Reading mutations in a minibinder for PemK

The target is the growth inhibitor PemK, from Pseudomonadota: MADDFPRVGQVIDYYYLWKWQDLRGETEGRKKRPSCVVVVAIDRDGKHHLFILPITSKEPAADRQAVLIPETEVRRAKLDTDMPLWVMVDEVNYDILETSYTLEDRAARGQFSPAFSKQIVLAFRSMRDAQALRISKRA

The starting design is a 71-residue minibinder: NPEKAREALTDLFLILFDIVPYLEGKGGKHVTLKFAADADNEENPYGEVEMSVAEVRRKAEEAVAEHERQQ

The two are predicted to dock like this:
Amino acid sequence: MADDFPRVGQVIDYYYLWKWQDLRGETEGRKKRPSCVVVVAIDRDGKHHLFILPITSKEPAADRQAVLIPETEVRRAKLDTDMPLWVMVDEVNYDILETSYTLEDRAARGQFSPAFSKQIVLAFRSMRDAQALRISKRA
Amino acid sequence: NPEKAREALTDLFLILFDIVPYLEGKGGKHVTLKFAADADNEENPYGEVEMSVAEVRRKAEEAVAEHERQQ
């Protein structure tokens, strides 16, 4: 199947900037980590506006919101680990694909199924209900 | 399935409410939104809609207002 990068549910290797780093004045992510695309908007110039969620192996604290990634989806997305992984849904990075310094490859590492992508979107939507979403600009 | 697509669009506009200012600031006047229109349809789960950013804002505001009435 032809890859139509970028698309909702795709996983990229990305220098994700955590909100706590952003608040300290850091402007670059400290390391490349798997990250999930949750929103794609294409402007009239053909530029892709991306909203990107981080994936982590660190168990989230009780006050954080995350979706545990099922083992089948870990394999599907080519994340290649036996450790539990979570998509954090209570913070997001905003970036523009064509001008990003933090997105070296313009290709997905892997992708989640449409059904699991919907689960992520619904969890992300629920942060809207709680008015608790934290956004960090990378562009 | 038009019913599934409508639900998916409602979910999308609820999410977009918090992010539309980023599109207004950097996204120009028109966008194409890519989304999972029918996640249960393995053959054709994805869709696209094109609209002005002003219409995205209006639709997002409508979705939030309706959602809050149902709470």

Every verdict on binding here is computed from predicted structures, with nothing measured.

How would you rate L23S in the binder: helps, hurts, or neutral? It hurts predicted binding badly, so the start remains the running best. Leu23, in the binder's first helix, rests against target Ala41 and His49. With serine, no reliable complex emerges, suggesting that a small polar group cannot replace this hydrophobic contact.

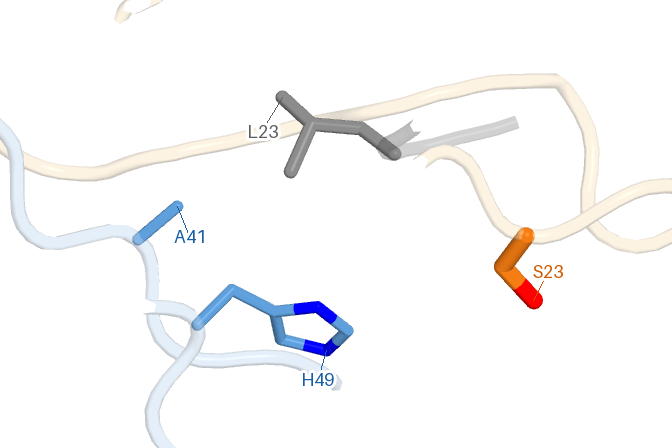
L23S is overlaid on the earlier pose, with the old side chain gray, the new one orange, and target Ala41 and His49 blue. Dashes in these pictures mark polar contacts in a single prediction; the text counts only contacts that most of the models share.

Should D18E/V64Y be considered a gain-of-binding variant? No, it is predicted to lose binding. In the first helix, Glu18 only grazes the target, as aspartate does. In the second, Tyr64 gives up valine's close contact with target Arg128. Hydrogen bonds from binder Tyr46 to target Arg7 and binder His67 to target Asp129 also disappear.

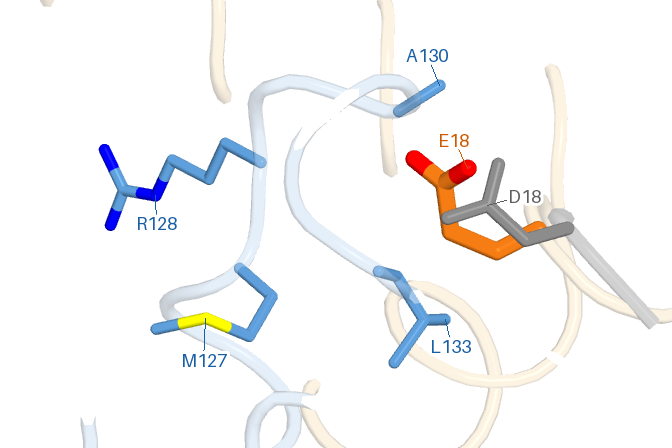
D18E is shown with target Met127, Arg128, Ala130 and Leu133.

Does the K26I/H67Y variant hold on to the target more tightly? Seemingly not; its modelled grip loosens. Lys26, in the first helix, lies against target Tyr94 and Ile96, whereas isoleucine meets target His49 instead. Tyr67 keeps histidine's hydrogen bond to target Asp129, which points tentatively to position 26.

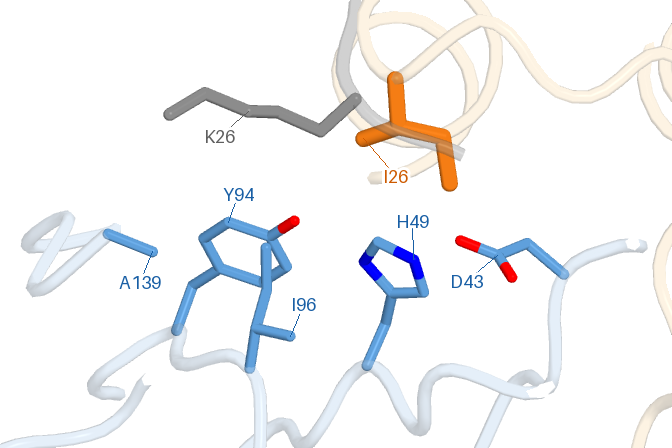
K26I is shown with target His49, Tyr94 and Ile96.

Does L33A help, hurt, or make no difference? It is predicted to hurt greatly. Leu33, on the binder's first strand, covers target Ala41, and the variant finds no convincing placement. Alanine is probably too short to fill that space.

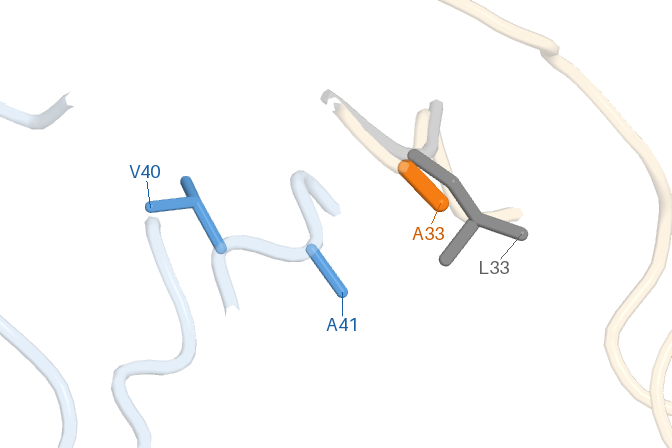
L33A is shown with target Val40 and Ala41.

Is Y46E a gain-of-binding variant? No, it loses much of its predicted binding. Tyr46, on the binder's second strand, leans on target Arg7 and hydrogen-bonds to it. Glutamate might seem a natural partner for arginine, yet the binding arrangement becomes uncertain, so the ring's bulk may matter more than an opposite charge.

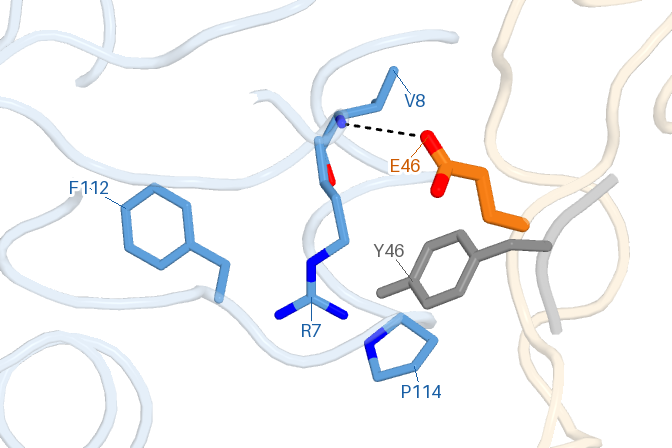
Y46E is shown with target Arg7, Val8 and Pro114.

Does L14F/H30F hold the target more tightly? Seemingly not; the computed grip weakens. In the first helix, Phe14 keeps leucine's contact with target Arg125 and adds Arg128 and Asp129. On the first strand, Phe30 gains a backbone hydrogen bond with target Arg44. However, binder Val64 leaves target Arg128, and binder Tyr46 loses its hydrogen bond. Added contacts need not mean a better fit.

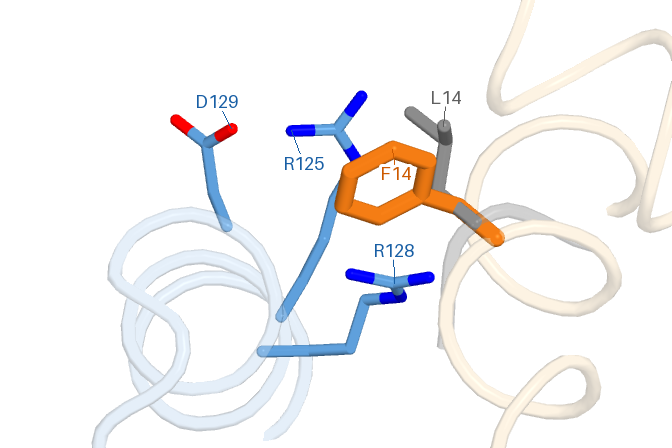
L14F is shown with target Arg125, Arg128 and Asp129.

How would you rate K26Y/T32Y? It hurts severely in the prediction. The mutations replace the lysine beside target Tyr94 and Ile96 and a strand threonine whose backbone pairs with target Ile42. No dependable complex results. Either ring could crowd the interface, but their effects cannot be separated.

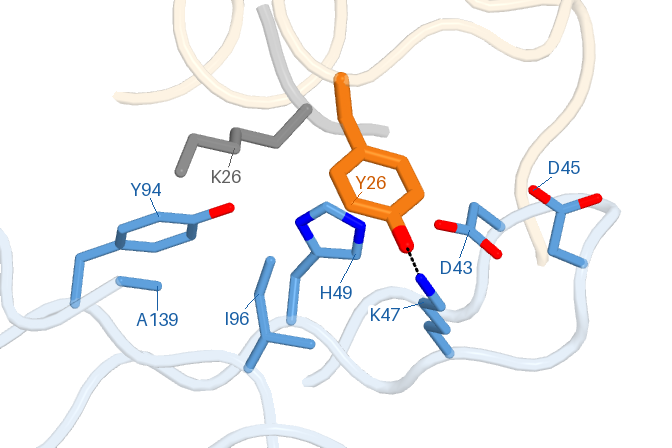
K26Y is shown with target His49, Tyr94 and Ile96.

Should V31I/H67E count as a gain? No, predicted binding falls. On the first strand, Ile31 trades valine's contact with target Ala41 for Asp43. Glu67 forms salt bridges with target Arg125 and Arg128, but puts a negative charge near target Asp129, histidine's former partner. That repulsion may offset the new attractions.

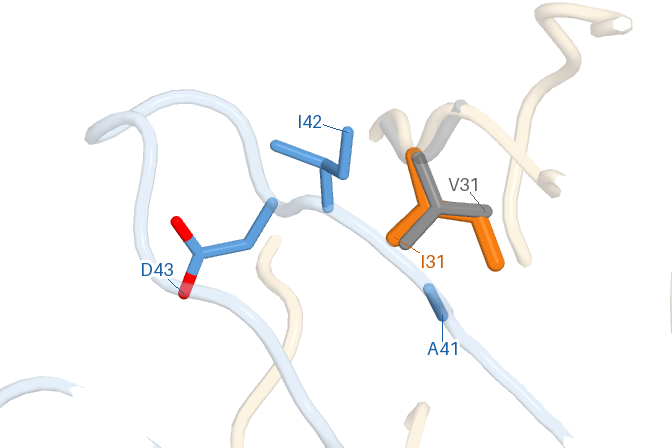
V31I is shown with target Ala41, Ile42 and Asp43.

Does K26Q tighten the binder's hold? Seemingly not; it is expected to loosen. Glutamine keeps the contact with target Ile96 but exchanges Tyr94 for His49. Lysine's reach or charge may be useful in this setting.

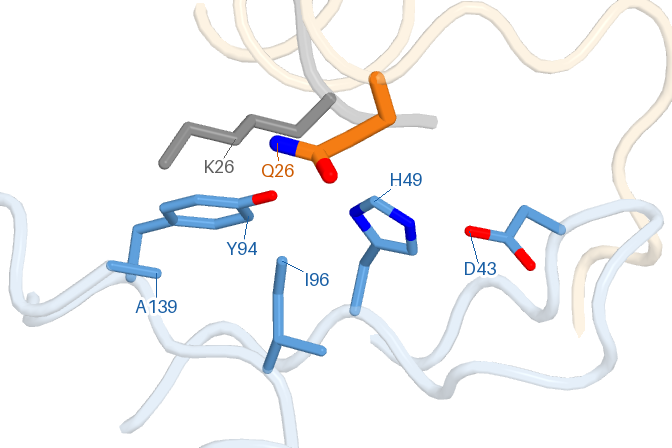
K26Q is shown with target His49, Tyr94 and Ile96.

Is L14I/A39L helpful, harmful, or neutral? It is very harmful to modelled binding. Binder Leu14 touches target Arg125, and binder Ala39, in a loop, nestles against target Pro114 and Lys118. The variant has no trustworthy position on the target. Isoleucine's branching may suit the helix poorly, or leucine may overfill the loop's space.

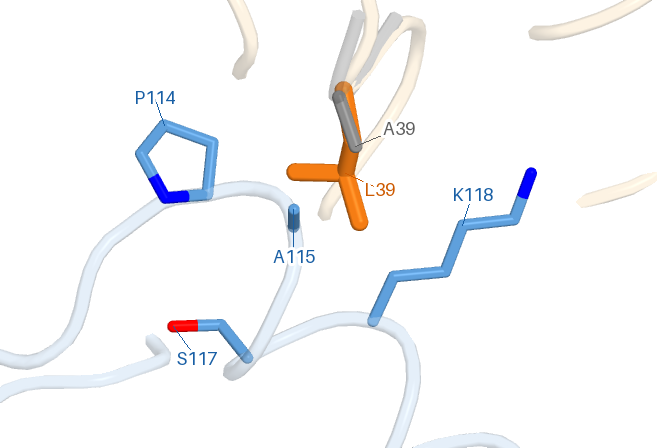
A39L is shown with target Pro114 and Lys118.

Does D18F qualify as a gain-of-binding variant? No, the predicted loss is large. Phenylalanine presses on target Ile135, which aspartate only skims, and the binder shifts. Its Tyr22 loses target Ile135, while its Leu14 and Ile15 lose target Arg125. The ring appears to win its place by displacing established contacts.

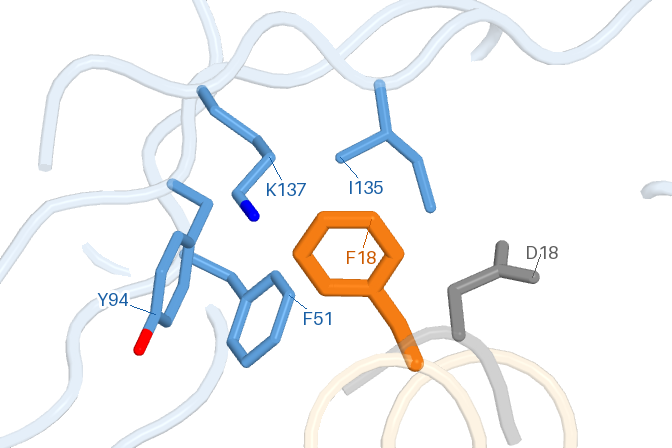
D18F is shown with target Phe51, Tyr94 and Ile135, with the old binder overlaid on the new pose.

Does I15M/G27H cling more tightly? Seemingly not; its predicted hold slackens. In the first helix, Met15 retains target Val121 and Phe124 but swaps Arg125 for Val39. His27, replacing a loop glycine, adds a hydrogen bond to target His49, while binder Tyr46 loses its own. Losing isoleucine's shape or glycine's flexibility could be responsible.

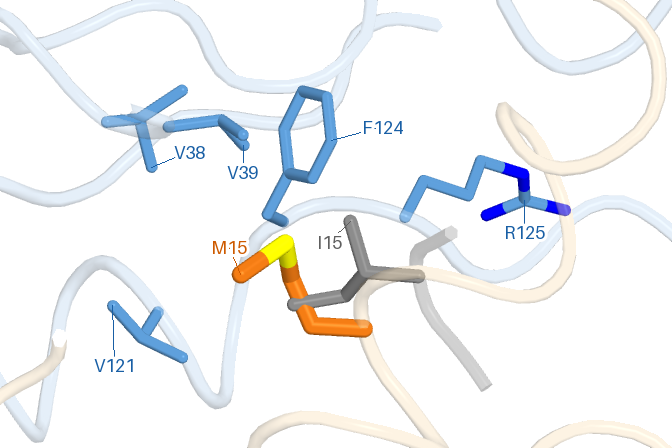
I15M is shown with target Val39, Val121, Phe124 and Arg125.

How would you rate A36L? It helps predicted binding greatly and becomes the running best. Ala36, on the first strand, has no consistent partner, whereas leucine reaches target Pro114, Ser117 and Lys118, probably filling an empty space. Binder Tyr46 also trades its hydrogen bond to target Arg7 for one to the backbone of target Val8, so the Arg7 bond appears dispensable.

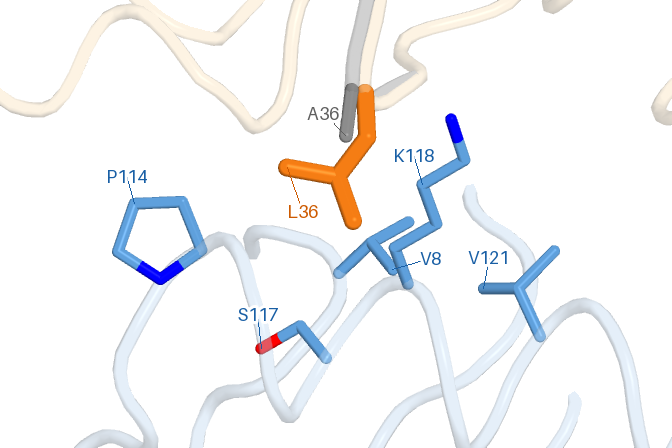
A36L is shown with target Pro114, Ser117 and Lys118.

Should L16V, added to A36L, be considered a gain? No, computed binding declines. Either side chain in this first-helix position merely brushes target Val39, so direct contacts explain little. Binder Asp11 loses target Leu122, hinting that valine, a poorer helix former, acts indirectly.

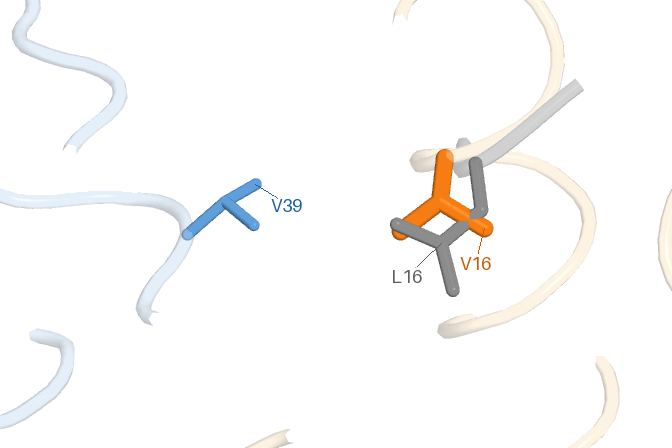
L16V is shown with target Val39.

Does I19L/K26A hold on more tightly? Seemingly yes; predicted binding improves, and both mutations join A36L in the running best. In the first helix, Ile19 touches only target Phe51 at this stage, while leucine also reaches Val39, Phe124 and Ile135. Ala26 surrenders lysine's close contacts with target Ile96 and Ala139. Fuller hydrophobic packing plausibly outweighs that loss, although neither mutation is tested alone.

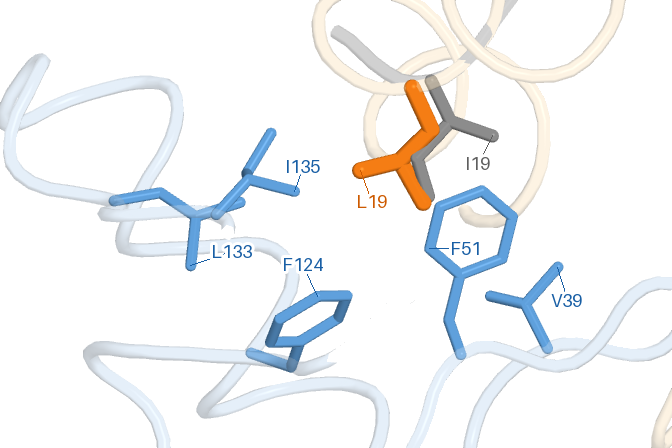
I19L is shown with target Val39, Phe51, Phe124 and Ile135.

Does L19F/V31L help, hurt, or change nothing? It hurts in the prediction. Phe19 gains target Val92 and Leu133 but loses Val39, and Leu31 leaves target Ala41 and Ile42 for Asp43. Binder Tyr22 and Leu23 also shed contacts, suggesting that the extra bulk disturbs its neighbours.

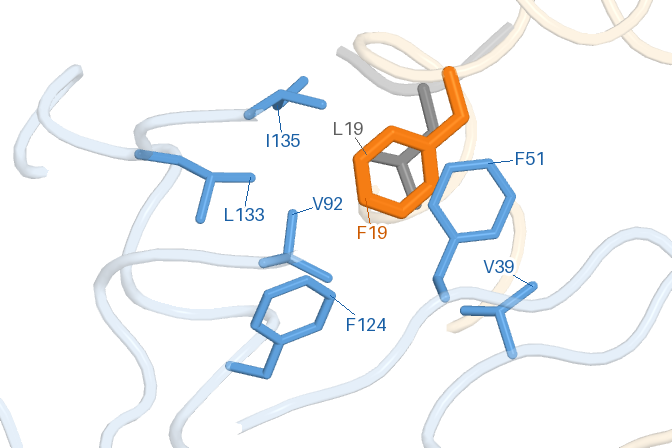
L19F is shown with target Val39, Phe51, Val92 and Leu133.

Is D18E/K34Q a gain-of-binding variant? No, predicted binding is about the same, and the running best stands. Glu18 settles against target Arg128. On the first strand, Gln34 keeps the backbone pairing with target Val40 and removes a positive charge near target Arg7, but forfeits a hydrogen bond to target Pro6. These effects may cancel.

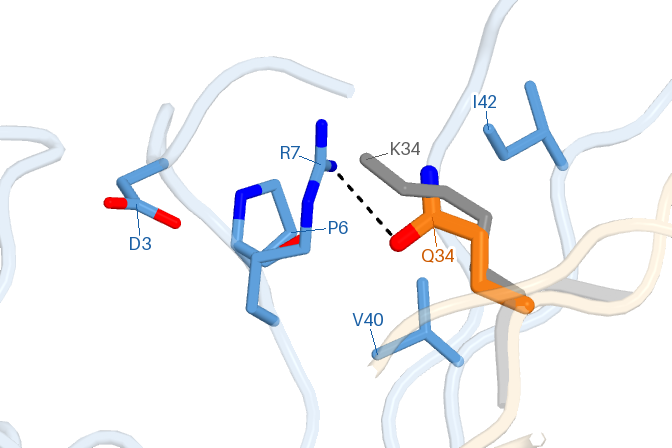
K34Q is shown with target Pro6, Arg7, Val40 and Ile42.

Does H30E strengthen the hold? Seemingly not; the modelled grip stays similar, and the mutation is not kept. Glutamate lies against target Arg44, as histidine does, and adds a backbone hydrogen bond. Despite the opposite charges, no salt bridge appears.

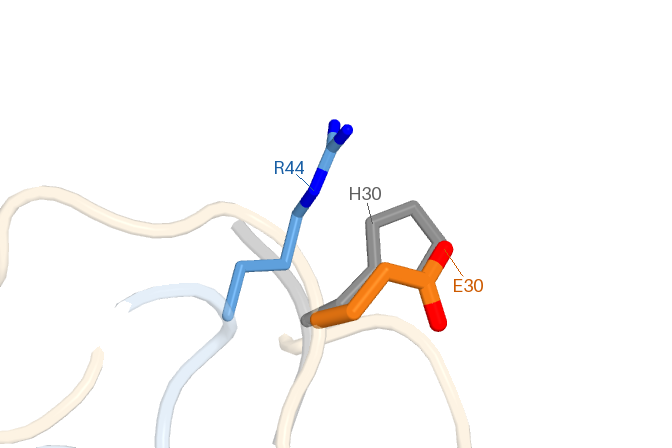
H30E is shown with target Arg44.

How would you rate A8G/G28V? It is roughly neutral in the prediction and is not carried forward. Binder position 8, in the first helix, has no lasting target contact either way. Val28, in a loop, newly touches target Asp43 and His49, without evident net benefit.

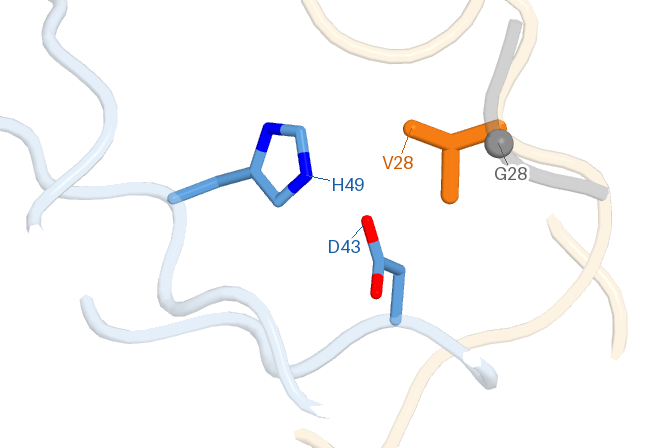
G28V is shown with target Asp43 and His49.

The best design overall carries I19L/K26A/A36L and has a confidently modelled interface, with predicted binding far better than the start: NPEKAREALTDLFLILFDLVPYLEGAGGKHVTLKFLADADNEENPYGEVEMSVAEVRRKAEEAVAEHERQQ

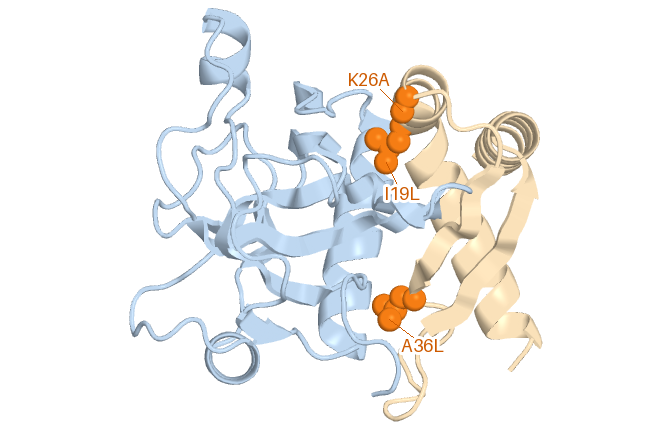
The final complex shows the target in pale blue and the binder in pale orange, with the I19L/K26A/A36L side chains as orange spheres.

The predictions favor hydrophobic side chains of the right size. The clearest case is binder Leu36 against target Pro114, Ser117 and Lys118. Binder Leu19, introduced alongside Ala26, fits among target Val39, Phe51, Phe124 and Ile135, while binder Leu23 and Leu33 cover target Ala41. The binder's aromatic Tyr46 is favored beside target Arg7 and Val8. Around these contacts, the best design keeps its backbone pairing with target Val40 and Ile42, and salt bridges from binder Asp11 and Glu68 to target Arg125 and Arg128, respectively.

The predictions argue against shrinking binder leucines 16, 23 or 33, replacing Tyr46 with an acid, or putting phenylalanine at position 18. Extra bulk at binder positions 19, 31 and 39 also looks unfavorable, though that evidence comes only from paired mutations.